Interviewer: The target is a thiamine-binding protein domain-containing protein, and the binder is a nanobody. Residues are numbered sequentially along each chain, not by an antibody scheme.

Target sequence: MATVTAGFQVLPNGKDVDTDGVIPKIVEVVQNSGLTYHVGPMETVIEGSIDDVFNVIKSAQQVGIDEGASDVLTNIKLHYHKDGVSIKDKLTHVNEGMQGK

Starting nanobody: QVQLVESGGGSVQAGGSLRLSCAASGNTDSLKTMGWFRQGPGKEREGVASIYTKLDLPYYTDSVKGRFTISQDNAKNTIYLQMNSLKPEDTAMYFCAGMERYGGLIGPPENYDYWGRGTQVTVSS

Predicted starting complex, target first:
Amino acid sequence: MATVTAGFQVLPNGKDVDTDGVIPKIVEVVQNSGLTYHVGPMETVIEGSIDDVFNVIKSAQQVGIDEGASDVLTNIKLHYHKDGVSIKDKLTHVNEGMQGK
Amino acid sequence: QVQLVESGGGSVQAGGSLRLSCAASGNTDSLKTMGWFRQGPGKEREGVASIYTKLDLPYYTDSVKGRFTISQDNAKNTIYLQMNSLKPEDTAMYFCAGMERYGGLIGPPENYDYWGRGTQVTVSS
């Protein structure tokens, strides 16, 4: 089973939604999934089986709704390779000293 | 605080069915995620199924998909695990668990705040 890597961003919308309060709850789904992940300023990256990755993203969307959004826009980038793709592989050219100040 | 109490375990022949129940009491409105875990002889505790209590959104580990169904009755603050087509490898102590946060997938057991005492399920050949 090949490991996929996905970058995604859930954007909650709604008249009464507290966006600043909702985003951390959406991130809870990722943090509590047991998958390897990286929360970035523009998106969250996760790695796992394709089914696990999509189930986490689905759950993150539903949490947005549960927390008061009327709708959510979700951007997803998925990278598949028959031999697998990991976050670690994508950072092969970047070491800890190259993160910037 | 929240207390969780499992029931419905027992012995059954391979191919049989059992239904587990987990009744929650105390501050149950705080629970966002509930689930079932199991621990077989000499094995580590593993996730079986989880559900978001408000959204009724279930998730299952691969080895039980199509055979087990998690469900809930919010009026009774109870979740269930319907186990069909049981196999000897399903033999384990089954635990109900809950947390006040949103889970993702089932997640590891250390994410869960509340645990029941467990109920034994034994499946003979």

Designer: Every structure and effect we discuss is computed: it is what a structure prediction model expects, and real binding may turn out differently.

Interviewer: Start with the double mutant Y102I + N111H. Both residues are in the binder's CDR3. Y102 packs on the target's K25, V63, D66 and E67, with side-chain hydrogen bonds to D66 and E67 and backbone ones to E28 and N32. N111 packs on N32 and hydrogen-bonds to its backbone. How is predicted binding affected?

Designer: Very negatively, so the starting design remains the incumbent. The model no longer settles on a reliable placement for the mutant, so there are no new contacts to read. Isoleucine has no hydroxyl to offer the target's acids, which probably matters, but the pair can't be untangled.

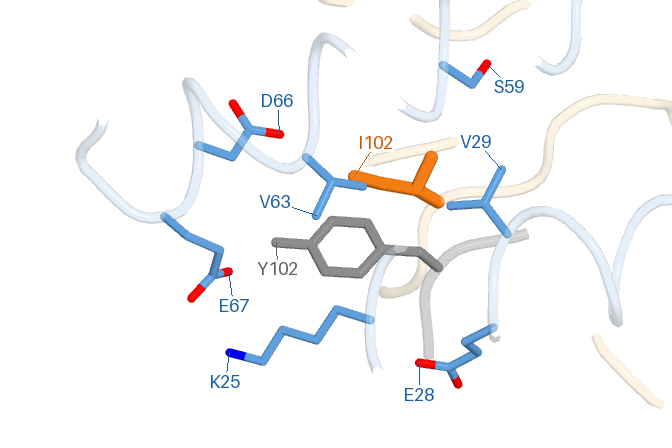
Y102I, with the old side chain in gray, the new one in orange and the target's residues, including K25, V63, D66 and E67, in blue. These views use one predicted model apiece and draw its polar contacts as dashes; the description keeps to bonds found in a majority of the models.

Interviewer: Next is K32N. K32 sits in CDR1 and forms a salt bridge with the target's E67. Would the mutation help or hurt the predicted interaction?

Designer: Hurt, by a plain margin; the incumbent stays. N32 makes no lasting contact with the target. Y52 gains a hydrogen bond to D66, but N111 loses its bond to the backbone of the target's N32. The likely reason is charge: asparagine is neutral and can't replace a salt bridge to an acid.

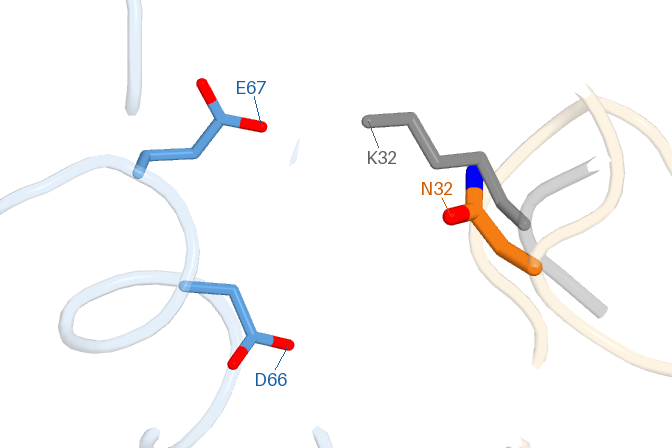
K32N, facing the target's D66 and E67.

Interviewer: I would like to ask, if you don't mind, whether Y102L + L105P is bad news for predicted binding. Y102 has the contacts we covered, and L105, also in CDR3, packs on the target's S33, L35, D52, N55 and V56.

Designer: Yes, very bad news, and the incumbent is unchanged. The model can't dock this mutant with any certainty. Leucine, like isoleucine, lacks tyrosine's hydroxyl, and proline is a smaller greasy group than leucine. Either change could be responsible.

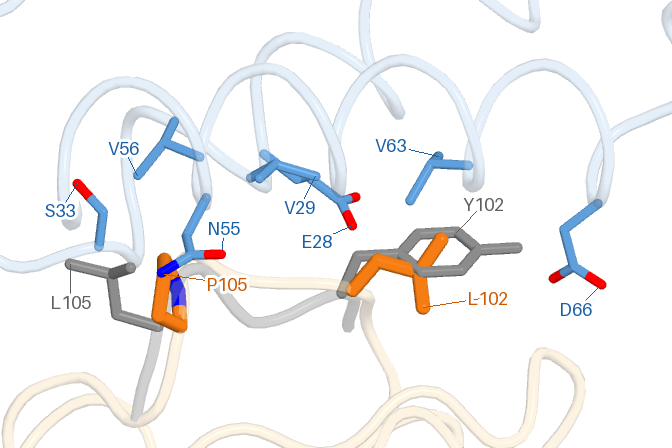
Y102L and L105P, laid onto the earlier design's pose, near the target's V63, D66, N55 and V56.

Interviewer: If we swap in G107M, does the binder hold onto the target any differently in the prediction? G107 is a CDR3 glycine that only grazes the target's N32 and S33.

Designer: Yes, it loses hold badly, and the incumbent stands. No trustworthy pose comes out. With a single mutation, the blame is clear even if the mechanism isn't: my inference is that methionine's long side chain is too bulky for this spot.

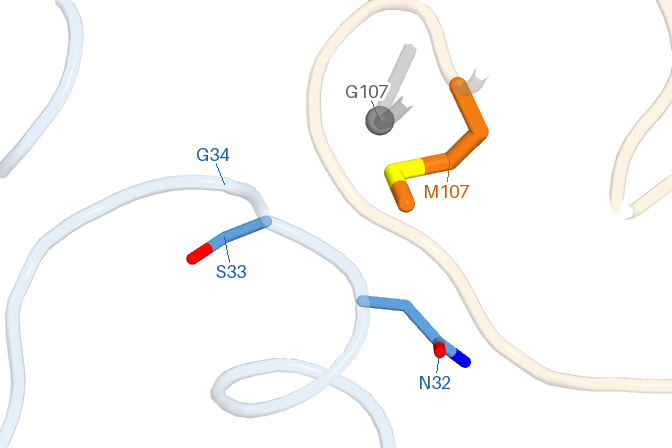
G107M, beside the target's N32, S33 and G34.

Interviewer: Same position, different residue: G107P, again replacing that lightly touching glycine. Can you tell me whether predicted binding gets worse or better?

Designer: Better, most likely, and G107P becomes the incumbent. P107 now packs on the target's N32, as does M99, and G104 forms a backbone-to-backbone hydrogen bond with N32. There are losses too: K32's salt bridge to E67, Y52's packing on S59 and L57's packing on Q62. Proline is compact and rigid, so it may steady the loop without crowding it.

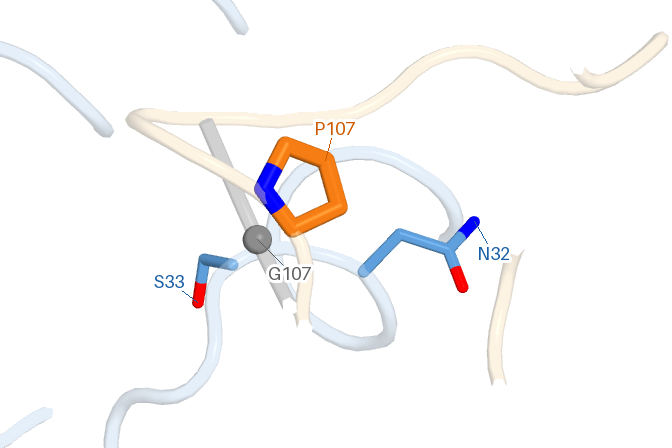
G107P, next to the target's N32 and S33.

Interviewer: Now L105F + I106L, on top of G107P. In this incumbent, L105 packs on the target's L35, D52 and V56, while its neighbor I106 only brushes S33. How is predicted binding affected?

Designer: Very negatively; G107P remains the incumbent. The model finds no dependable way to place the mutant. Phenylalanine is larger than leucine and may not fit the same space, but the I106L change came with it, so that stays a guess.

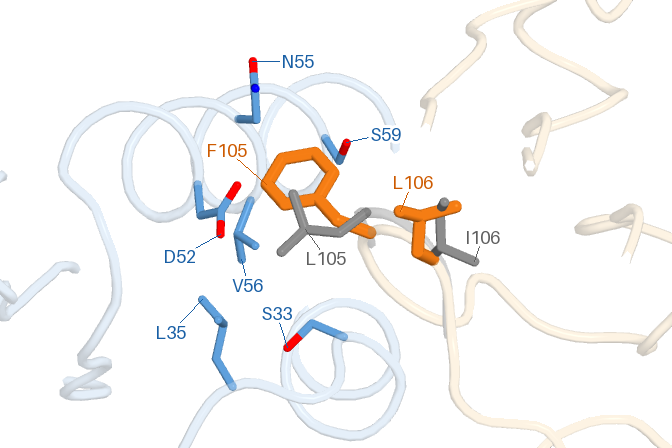
L105F and I106L, laid onto the earlier design's pose, near the target's L35, D52 and V56.

Interviewer: Would Y59H + N111R help or hurt the predicted interaction? Y59, in CDR2, packs on the target's N55 and hydrogen-bonds to its backbone and to S59. N111 packs on N32 and hydrogen-bonds to it.

Designer: Hurt, plainly but not drastically, so the incumbent holds. H59 still packs on N55 and R111 still packs on N32, but the hydrogen bonds from both positions are gone. L105 picks up packing on S33, which doesn't seem to make up for that. The two mutations can't be judged separately.

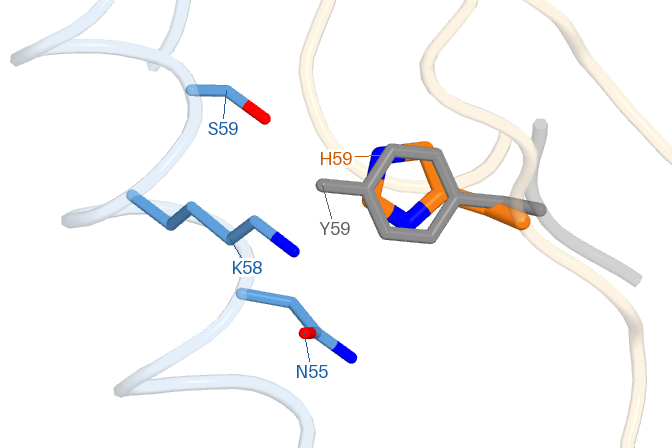
Y59H, near the target's N55, K58 and S59.

Interviewer: I wonder whether M99N + G104H is bad news for predicted binding. M99 packs on the target's N32, and G104 shares a backbone-to-backbone hydrogen bond with that same residue.

Designer: Yes, the drop is large, and the incumbent stays. The mutant has no pose worth trusting. Histidine puts a sizeable ring where glycine had no side chain, which might disturb that close backbone contact. Still, M99N could share the blame.

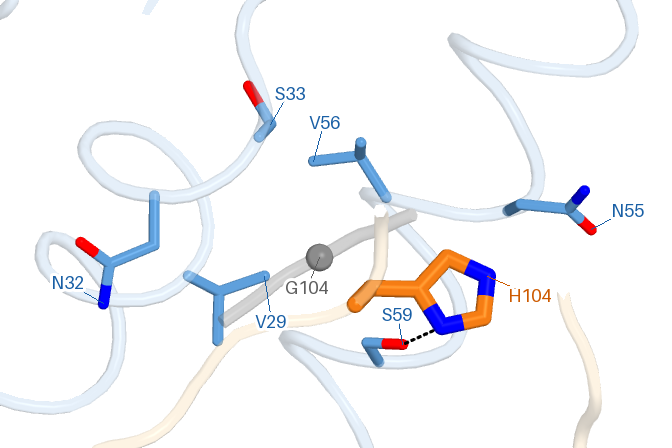
G104H, surrounded by target residues including V29, N32 and S33.

Interviewer: If we swap in L55Q, does the binder hold on any differently in the prediction? L55, in CDR2, packs on the target's Q62 and D66.

Designer: Yes, it holds on better, and L55Q joins G107P in the incumbent. Q55 keeps the packing on Q62 and D66 and adds a hydrogen bond to D66. Y59 also trades its hydrogen bond with S59 for one with D52. A polar side chain probably suits an acidic neighbor better than a greasy one does.

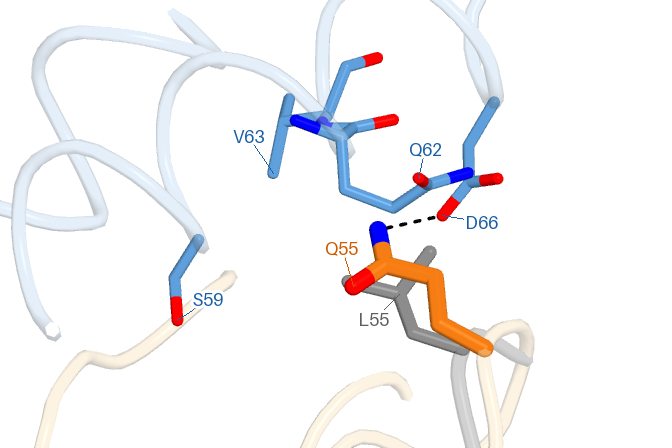
L55Q, facing the target's Q62 and D66.

Interviewer: Does N111W make predicted binding worse or better? N111 still packs on the target's N32 and hydrogen-bonds to it.

Designer: Much worse, most likely, so the incumbent doesn't change. The predicted pose is too uncertain to read. Tryptophan is far bigger than asparagine, and it may not fit alongside the rest of this particular interface.

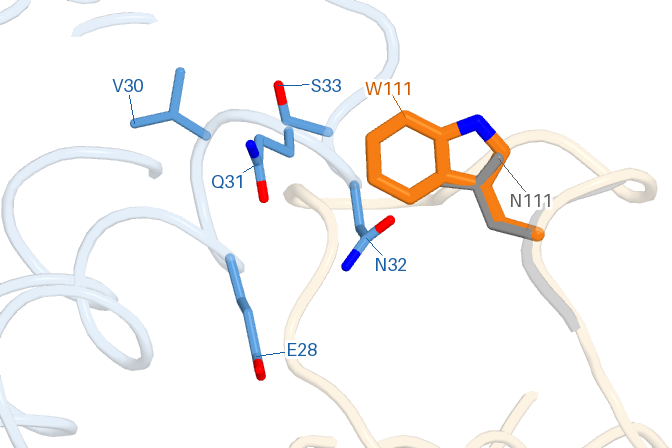
N111W, laid onto the earlier design's pose, near the target's Q31 and N32.

Interviewer: Back to G104, this time as G104R. The glycine now has backbone-to-backbone hydrogen bonds with the target's V29 and N32. How is predicted binding affected?

Designer: Very negatively, and the incumbent stays. Confidence in the pose collapses. This time the mutation is alone, so the fault lies at position 104. Arginine's long side chain probably gets in the way of a backbone that sits close to the target.

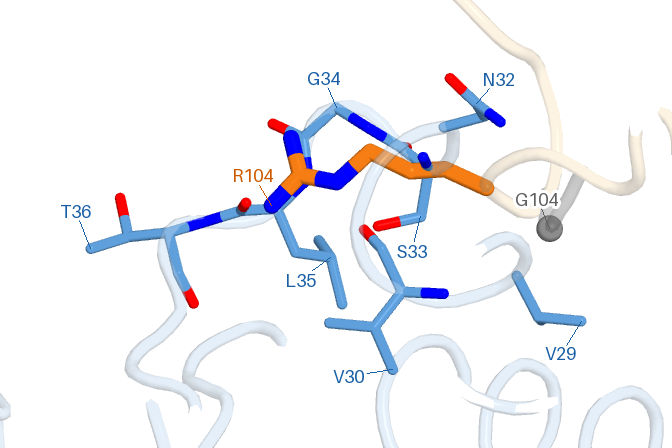
G104R, laid onto the earlier design's pose, near the target's V29 and N32.

Interviewer: Would K32H + Y59H help or hurt the predicted interaction? K32 now only skims the target's E67, while Y59 packs on N55 and hydrogen-bonds to D52.

Designer: Hurt, by a plain margin; the incumbent remains. H32 finds no stable partner on the target, and H59 merely grazes N55 and S59. Histidine is smaller than tyrosine and seems a poor stand-in at 59, though the pairing leaves some doubt.

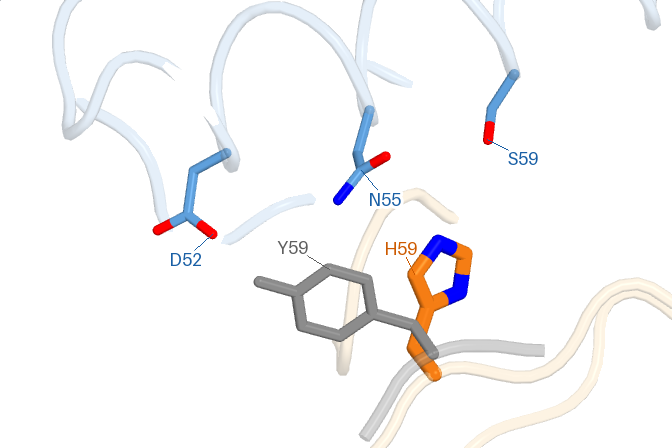
Y59H, near the target's D52, N55 and S59.

Interviewer: Is Q55G + R101K bad news for predicted binding? Q55 packs on the target's Q62 and D66 and hydrogen-bonds to D66. R101, in CDR3, packs on E28.

Designer: No, it's good news, and both mutations enter the incumbent. The contacts don't explain why: G55 barely meets Q62 and D66, and K101 packs on E28 much as arginine did. Lysine does keep the positive charge near an acid, but neither mutation can claim the gain.

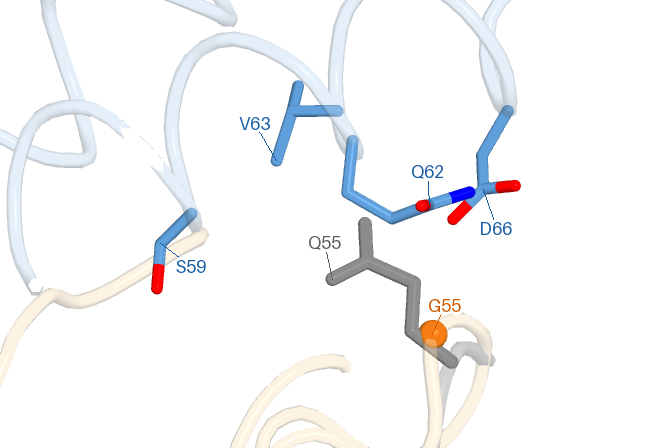
Q55G, near the target's Q62 and D66.

Interviewer: If we swap in G103L, does the binder hold on any differently in the prediction? G103 lightly touches the target's V29, N32 and S59.

Designer: Yes, it loses hold by a wide margin, and the incumbent stands. The model can't commit to a pose. Leucine adds bulk where glycine had none, which is probably too much for this tight stretch of CDR3.

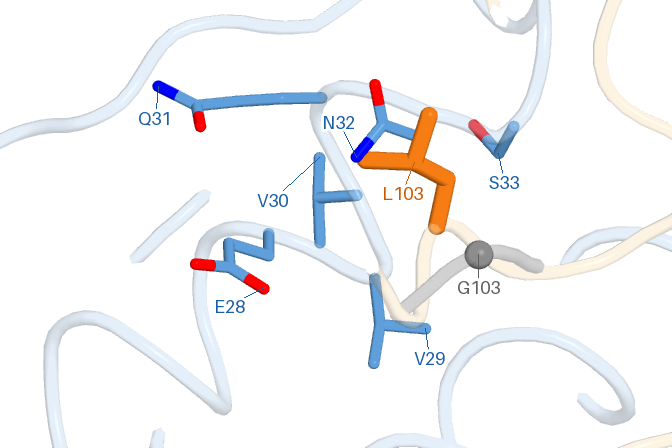
G103L, laid onto the earlier design's pose, near the target's V29 and N32.

Interviewer: Does T33A + P107L make predicted binding worse or better? T33, in CDR1, has no steady contact with the target, and P107 packs on N32.

Designer: Much worse, most likely; the incumbent is kept. Again there's no reliable pose. Leucine lacks proline's rigid ring, which may matter, but T33A was changed at the same time.

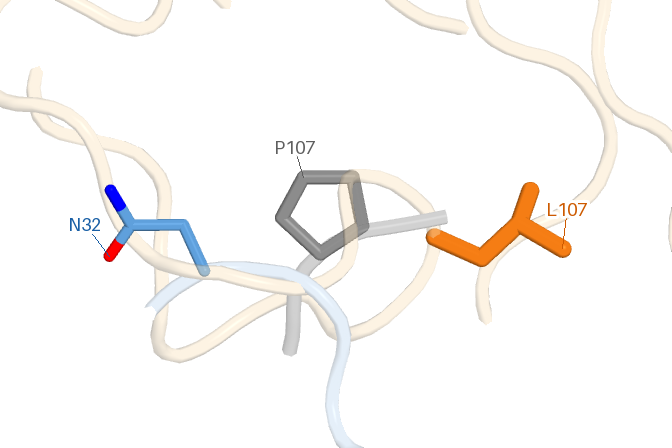
P107L, laid onto the earlier design's pose, beside the target's N32.

Interviewer: And Y52F + N111W? Y52, in CDR2, packs on the target's Q62, V63 and D66 and hydrogen-bonds to D66. N111 packs on N32 and hydrogen-bonds to it. How is predicted binding affected?

Designer: Positively, so this mutant becomes the incumbent. F52 gives up the hydrogen bond but packs on S59, Q62 and V63, and W111 packs on Q31 and N32. G55 gains a backbone hydrogen bond to D66, and K101 a salt bridge to E28. Y102 and G104 each lose a backbone hydrogen bond, to E28 and V29. Broader aromatic packing may outweigh the lost polar contacts. N111W failed alone in an earlier background, so its value seems to depend on its surroundings.

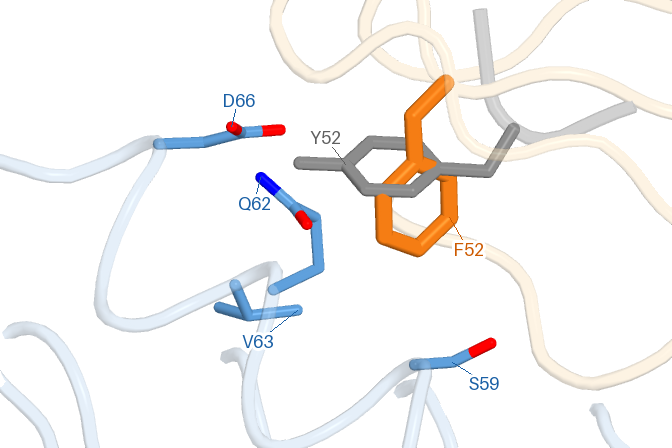
Y52F, against the target's S59, Q62 and V63.

Interviewer: So which design comes out on top?

Designer: That one. It carries Y52F, L55G, R101K, G107P and N111W, and it is predicted to be far better than the start.

Final nanobody: QVQLVESGGGSVQAGGSLRLSCAASGNTDSLKTMGWFRQGPGKEREGVASIFTKGDLPYYTDSVKGRFTISQDNAKNTIYLQMNSLKPEDTAMYFCAGMEKYGGLIPPPEWYDYWGRGTQVTVSS

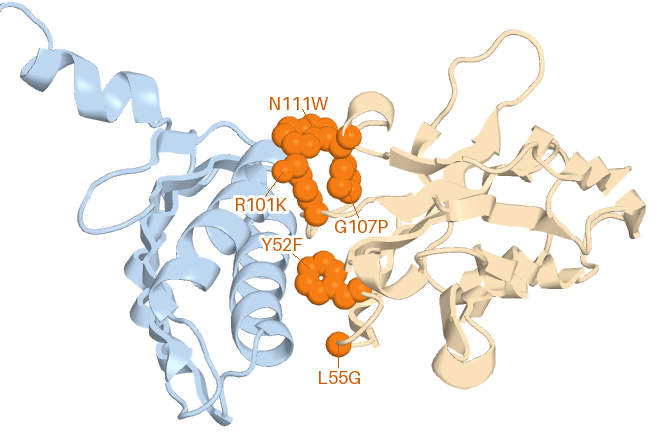
The whole final complex, with the target in pale blue, the binder in pale orange and the side chains that differ from the start as orange spheres.

Interviewer: What does this target want from a binder?

Designer: The predictions favor a CDR3 that lies close to the target, with CDR2 alongside. Y102 looks central: it packs on K25, V63, D66 and E67 and hydrogen-bonds to E67. Both greasy replacements failed, though each had a partner mutation. L105 fills a pocket-like patch of S33, L35, D52, N55 and V56; proline and phenylalanine both failed there, also in pairs.

Keep glycine at 103 and 104, where added side chains did badly. At 107, the predictions favor compact proline over glycine, and flexible, bulkier side chains look risky.

In CDR2, keep tyrosine at 59, where it reaches D52 and N55; histidine fared worse in both pairs that included it. An aromatic at 52 suits S59, Q62 and V63. Position 55 is tolerant: glutamine beat leucine, and glycine then did well alongside R101K.

The target's acids, E28, D66 and E67, favor positive or hydrogen-bonding partners. K101 pairs with E28, and K54 hydrogen-bonds to the backbone of D66. K32 is less clear: losing its charge hurt at the start, yet its salt bridge vanished in a design that ranked better.

Finally, treat 111 as dependent on context. Tryptophan is favored there only together with Y52F, in a background that had already changed, so test such mutations again as the design around them evolves.